Student: Which surface does the binder cover? The target is an RNA 2',3'-cyclic phosphodiesterase from unclassified Bacteroidota: MRKIFLAIRIPIDPLSEVMIKELHRNFNFMDVRWIEPKYLHMTLKFFGPTNEKRIHKISESLQELFNDQKSIELTISKLAMFGSRGAPKVLWLGINEESQMKDFAKSIQENLDKIGLYADRQNFVPHISLGRIIKTNSSSFFQKQMKKYKIIELSSLMINEIVLLESIITNKGVDYKLISSFKLG

The starting design is a 69-residue minibinder: HSEEEEIERLLKMLERLKSGSEDSDVARIKLFRRIHRLYKKTTDEEIQKRLVEIAIELIEVSSEKQDKQ

Here is the predicted structure of the unmutated complex.
């Protein structure tokens, strides 16, 4: 059984790298497990533990779905968090195209329903995880920094590929192995 | 106005931050947003490189302040 998920890889241009470095520095008062920039992604569907036969069936179904899919434009536009103000858990980057991405994720699920991969209704929030918050060390300063970066413009991206990835736990954290690539456009 | 005029304005904003005459997190974010706006607008690779250089210097100014707290 392999833990798999469908995602968009987020390429980072030189200017956006500078801004991410700035965010790391401005949040250095906290204990954060930052995701390396090369692993930045937006998850579209999490499948969890999946056997090889099912992985093949998913890949074939998605290839058929994405054959006619045009390239996708995304604009990174905000810094946000999951969790509560008293117990924040994840820092993430949001996009302008939330409605369009929610519709896209819905169409993916509808296609997966056709091969028997039903899912309960989910509240999908398009996001690019930056890191897991281990400890804020100062709740008031955390809130101040979140207000300061509430609205950012980092990148406008043209997405030409969707990927099926495997999550692998290593000594250094989680690694992502490519299973399938779906070219868009 | 031209992209060179905007870069000159960005450099003046950066100089005010470096000298300490403007000491505001808001001013630094505003400067970065203006850098980003021109970066997205321009097709000139040399202008893009100069904008990245300005952003790096802006980050270094911010880092020095944090290291001292």

Tutor: The site spans target residues D13 to N26, mostly helix, and K147 to L157, mostly loop. Every structure and binding outcome here is a computational prediction, not a measurement.

Student: The starting binder has no reliable placement, so no contacts to compare. Would E8A, D25Y, I56E and Q66E change its binding?

Tutor: Yes, it is predicted to bind more strongly and becomes the current lead. Y25 rests against target K148 and Y149, E56 meets target V18, and E66 forms a salt bridge with target K148; A8 has no lasting partner. The ring and charge pair plausibly anchor it, though no substitution is isolated.

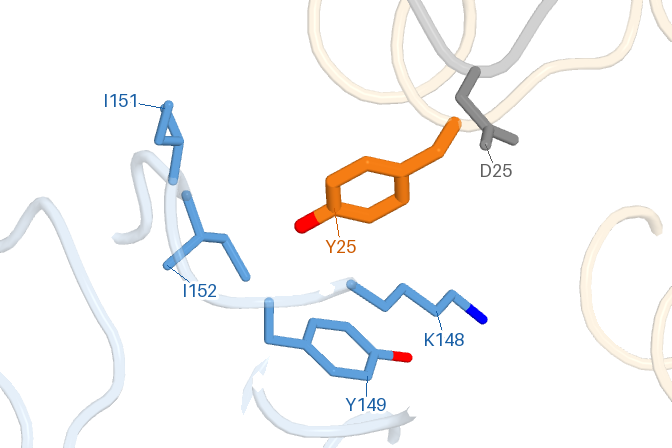
D25Y near target K148 and Y149, with the old binder overlaid on the new pose, the old side chain gray, the new orange and target residues blue. Only one of the repeated predictions is pictured each time, with dashes for its possible hydrogen bonds; some don't hold up in repeat predictions, and the text doesn't count them.

Student: Binder G20 makes no stable contact, I29 grazes target I152, and E56 meets target V18. Do G20A, I29H and E56I cost us anything?

Tutor: No, predicted binding gains greatly, making this the current lead. H29 packs against target I152 and hydrogen-bonds to the E153 backbone, which isoleucine's side chain cannot do. The restored I56 probably suits greasy target V18 better than a charge does. A20 finds no partner.

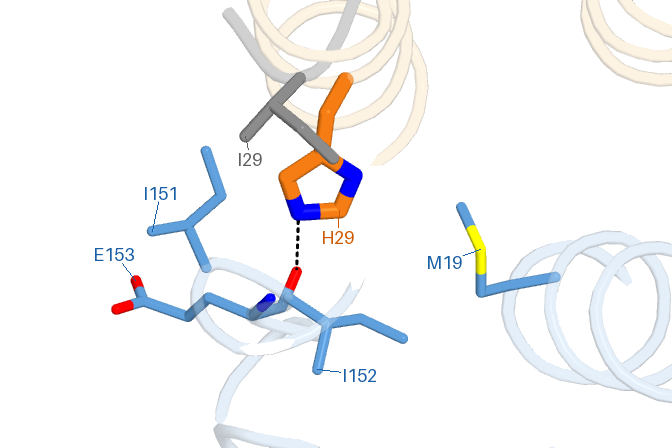
I29H beside target M19, I152 and E153.

Student: In binder helix 2, K30 and R37 lack steady partners, while K40 pairs with target D13 and touches S155. Is K30R with R37Q and K40L an improvement?

Tutor: No, a large predicted regression. R30 brushes target E153 and Q37's backbone bonds to target S155, but L40 only skims this polar patch. Losing the salt bridge may be responsible.

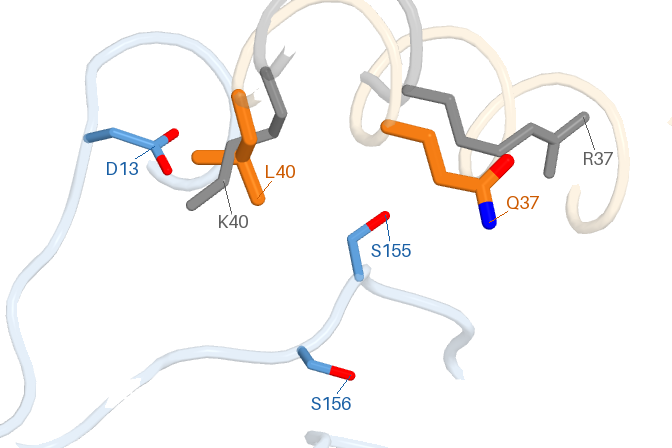
K40L and R37Q near target D13, S155 and S156.

Student: Binder H29 holds target I152 and E153, F32 sits against L15, M19 and L154, and I56 against V18. How does H29Y with F32L and I56P compare with the current lead?

Tutor: It falls far short in predicted affinity, with no dependable placement. Three contacts change at once, and proline may also distort helix 3.

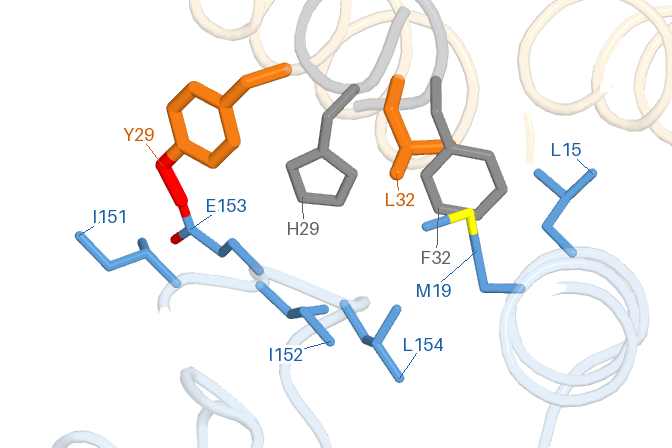
H29Y and F32L among target L15, M19, I152 and L154.

Student: Binder R33 grazes target E153; K30 and E57 have no regular partners. Might K30R, R33G and E57R bind more poorly?

Tutor: No, the design should bind better, and becomes the current lead. R30 and G33 brush target E153, while R57 stays free. Binder H29 gains target M19 and Y149, trading its backbone bond from E153 to K148. Perhaps glycine lets helix 2 settle closer. K30R's presence here also suggests the earlier loss came from R37Q or K40L.

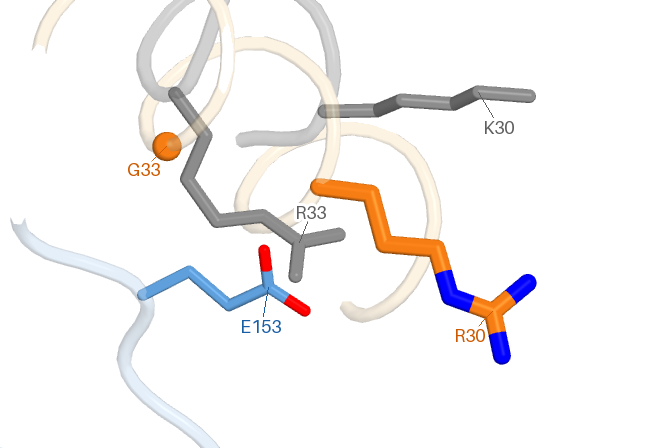
R33G and K30R beside target E153.

Student: In binder helix 3, I59 lies against target E22, while L51 and S63 graze target L15 and R25. With L51A, I59V and S63Q, does it hold on as well?

Tutor: Yes, even better in the prediction, so all three enter the current lead. A51 still grazes target L15, V59 keeps target E22, and Q63 has no steady partner. These contacts don't explain the gain.

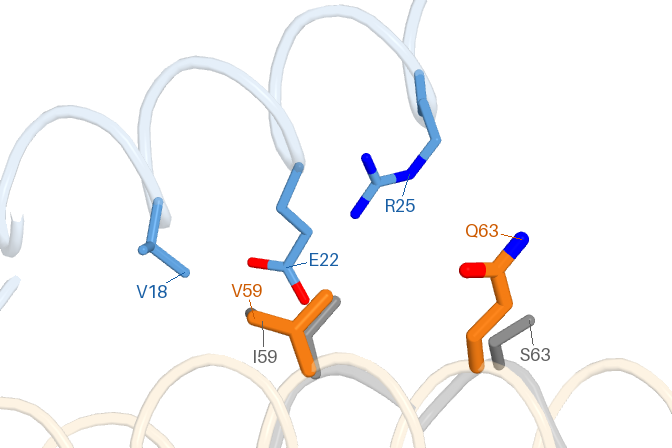
I59V and S63Q near target V18, E22 and R25.

Student: Binder R37 now pairs with target E153, K40 bonds to the S156 backbone, both touch S155, and S62 grazes E22. Would R37Q, K40L and S62L make a difference?

Tutor: Yes, predicted binding is far weaker. Q37 and L40 only skim the target loop, and L62 still grazes target E22. This second loss with R37Q and K40L suggests that the acidic, polar patch favors at least one of those basic side chains.

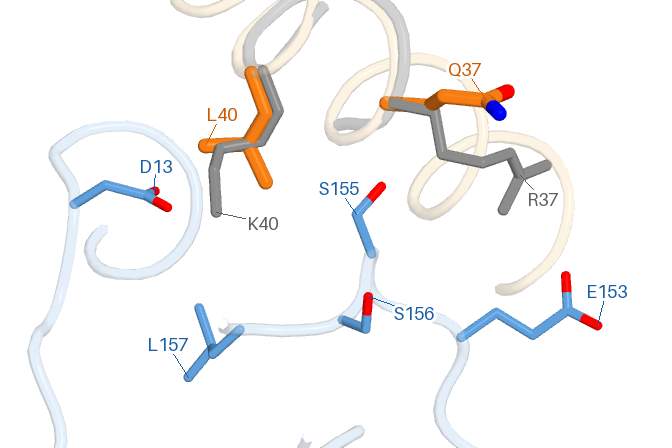
K40L and R37Q near target D13, E153, S155 and S156.

Student: Binder Y25 leans on target K147 and K148, V52 on L15, and A55 grazes L15 and V18. Is there a cost to Y25M, V52M and A55R?

Tutor: Yes, much predicted binding is lost, along with any reliable pose. Arginine may crowd the hydrophobic target helix, though either methionine could contribute.

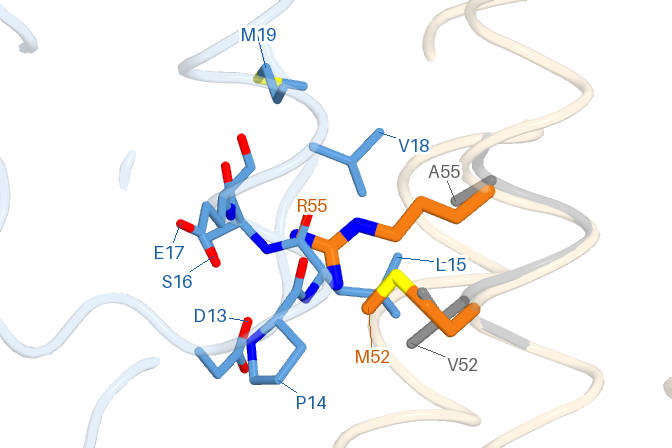
A55R and V52M overlaid on the earlier pose, near target L15, V18 and M19.

Student: Binder H29 now bonds to the target backbone at K148 and I151. Y25 meets target K147 and K148, F32 covers L15, V18, M19 and L154, and A51 grazes L15. Do Y25L, H29W, F32Y and A51N improve things?

Tutor: No, the prediction is a severe regression with no trustworthy placement. Tryptophan may be too bulky, and tyrosine's hydroxyl may be unwelcome among hydrophobic residues.

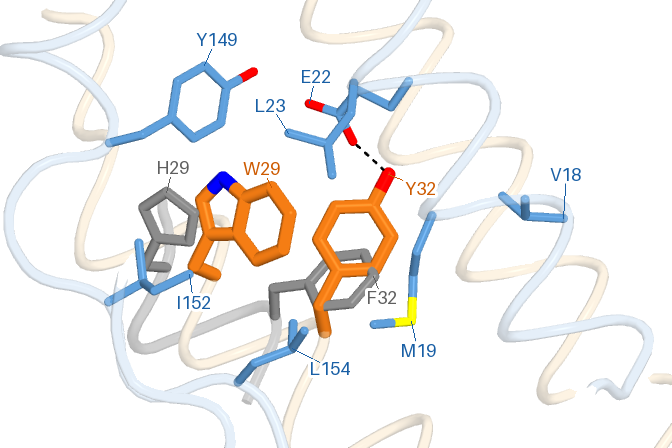
H29W and F32Y near target V18, M19, Y149 and L154.

Student: Binder H29 and R37 grip the target loop, Y39 covers target D13, P14 and L15, and E45 has no partner. How does H29F, R37L, Y39W and E45P compare?

Tutor: Its predicted affinity falls far below the current lead's. F29 keeps target Y149 and I152 but loses both backbone bonds; L37 keeps target S155 but loses the salt bridge. W39 retains the same partners and P45 has none. The missing polar contacts are a likely cause.

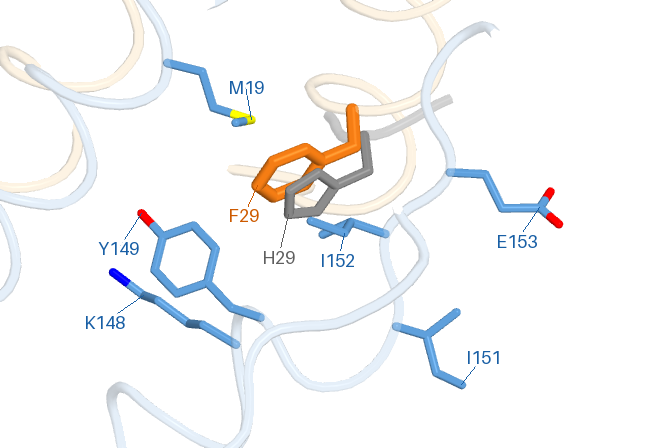
H29F beside target M19, K148, Y149 and I152.

Student: Binder Y25 touches target K147 and K148, K40 touches S155 and S156, and Q69 is free. Might Y25E, K40E and Q69D weaken binding?

Tutor: Yes, much poorer binding is expected. E25 keeps only target K148, D69 stays free, and E40 touches target S155 but puts its negative charge near D13, probably causing repulsion.

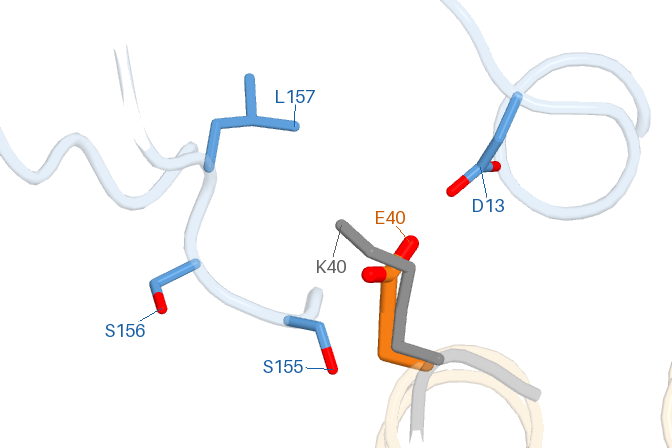
K40E near target D13, S155 and S156.

Student: Binder R30 meets target E153, F32 covers the hydrophobic patch, and I35 meets target L15. Does the design hold on as well with R30L, F32M and I35V?

Tutor: No, far less well in the prediction, with no convincing pose. Methionine and valine may fill the space around target L15 less snugly, and leucine offers E153 no complementary charge.

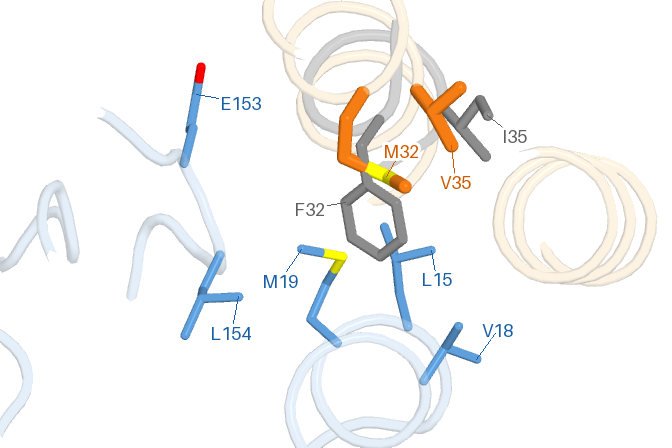
F32M and I35V near target L15, V18, M19 and L154.

Student: Binder H36 hydrogen-bonds to target D13 and the S155 backbone, Y39 covers D13 to L15, and V59 meets E22. Would H36Q, Y39H and V59R alter binding?

Tutor: Yes, it is predicted to be far weaker, and the binder shifts. Q36 meets target I169, H39 meets target K3, S167 and I169, and R59 reaches target E36 and K172. These contacts apparently cannot replace the original ones.

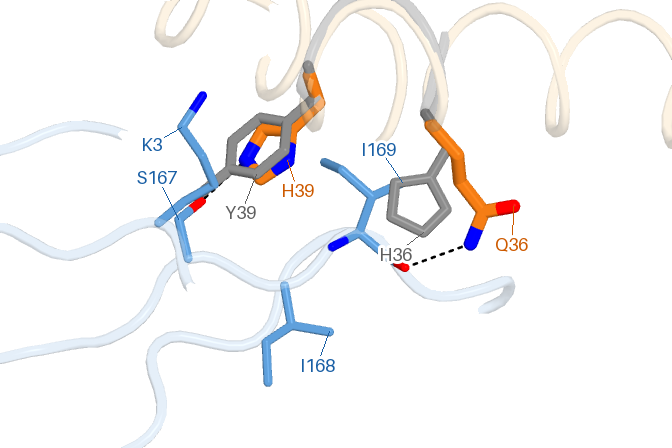
Y39H and H36Q near target K3, S167 and I169, with the old binder overlaid on the new pose.

Student: Binder Y39 covers target D13 to L15, A55 grazes L15 and V18, and E66 pairs with K148. Do Y39F, A55Q and E66F cost anything?

Tutor: Yes, predicted binding drops sharply and the placement becomes uncertain. F66 cannot form the salt bridge, and glutamine, like arginine, may be too large at 55. The tyrosine hydroxyl's role remains unclear.

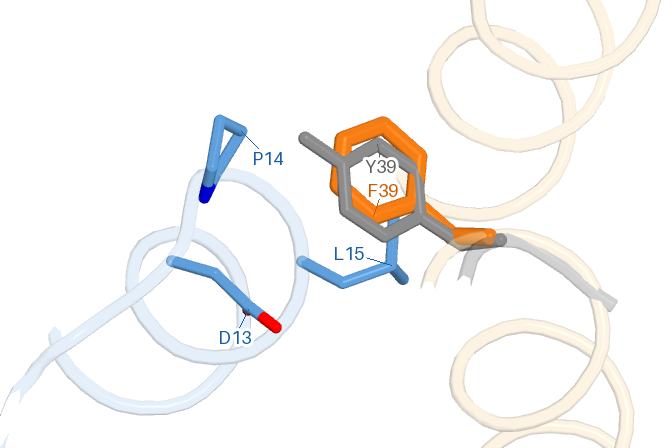
Y39F overlaid on the earlier pose, beside target D13, P14 and L15.

Student: Binder Y25 meets target K147 and K148, F32 the hydrophobic patch, and I56 target V18. Is Y25F with F32Y and I56Q an improvement?

Tutor: No, a large predicted regression without a reliable pose. F32Y and I56Q both bring polar groups to hydrophobic contacts, which may explain it.

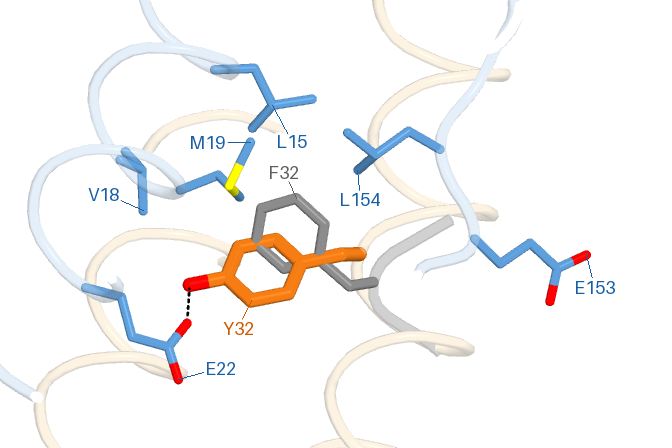
F32Y among target L15, V18, M19 and L154.

Student: Which design is best overall?

Tutor: The current lead, completed by L51A, I59V and S63Q, has a confidently modelled interface and far better predicted binding than the start: HSEEEEIARLLKMLERLKSASEDSYVARHRLFGRIHRLYKKTTDEEIQKRAVEIAIRLVEVSQEKEDKQ

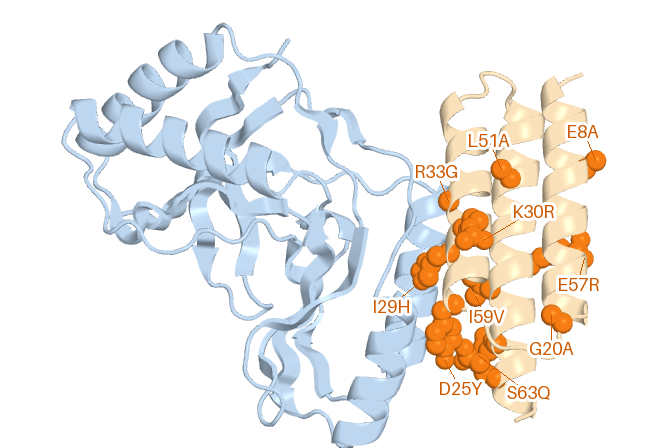
The final complex, target pale blue and binder pale orange, with side chains that differ from the start as orange spheres.

Student: What does this target want from a binder?

Tutor: The predictions favor a hydrophobic center, with binder F32, I35, V52 and I56 covering the patch formed by target L15, V18, M19 and L154. Histidines at binder 29 and 36 combine packing with backbone hydrogen bonds, and tiny G33 bonds backbone to backbone with target E153. Around them, binder Y25 and Y39 provide rings, R37 and K40 suit the acidic, polar patch, and E66 pairs with target K148.

They disfavor replacing F32 or either histidine, neutralizing 37 and 40, an acid at 40, long side chains at 55, and proline or glutamine at 56. Since substitutions always come in groups, each preference remains an inference.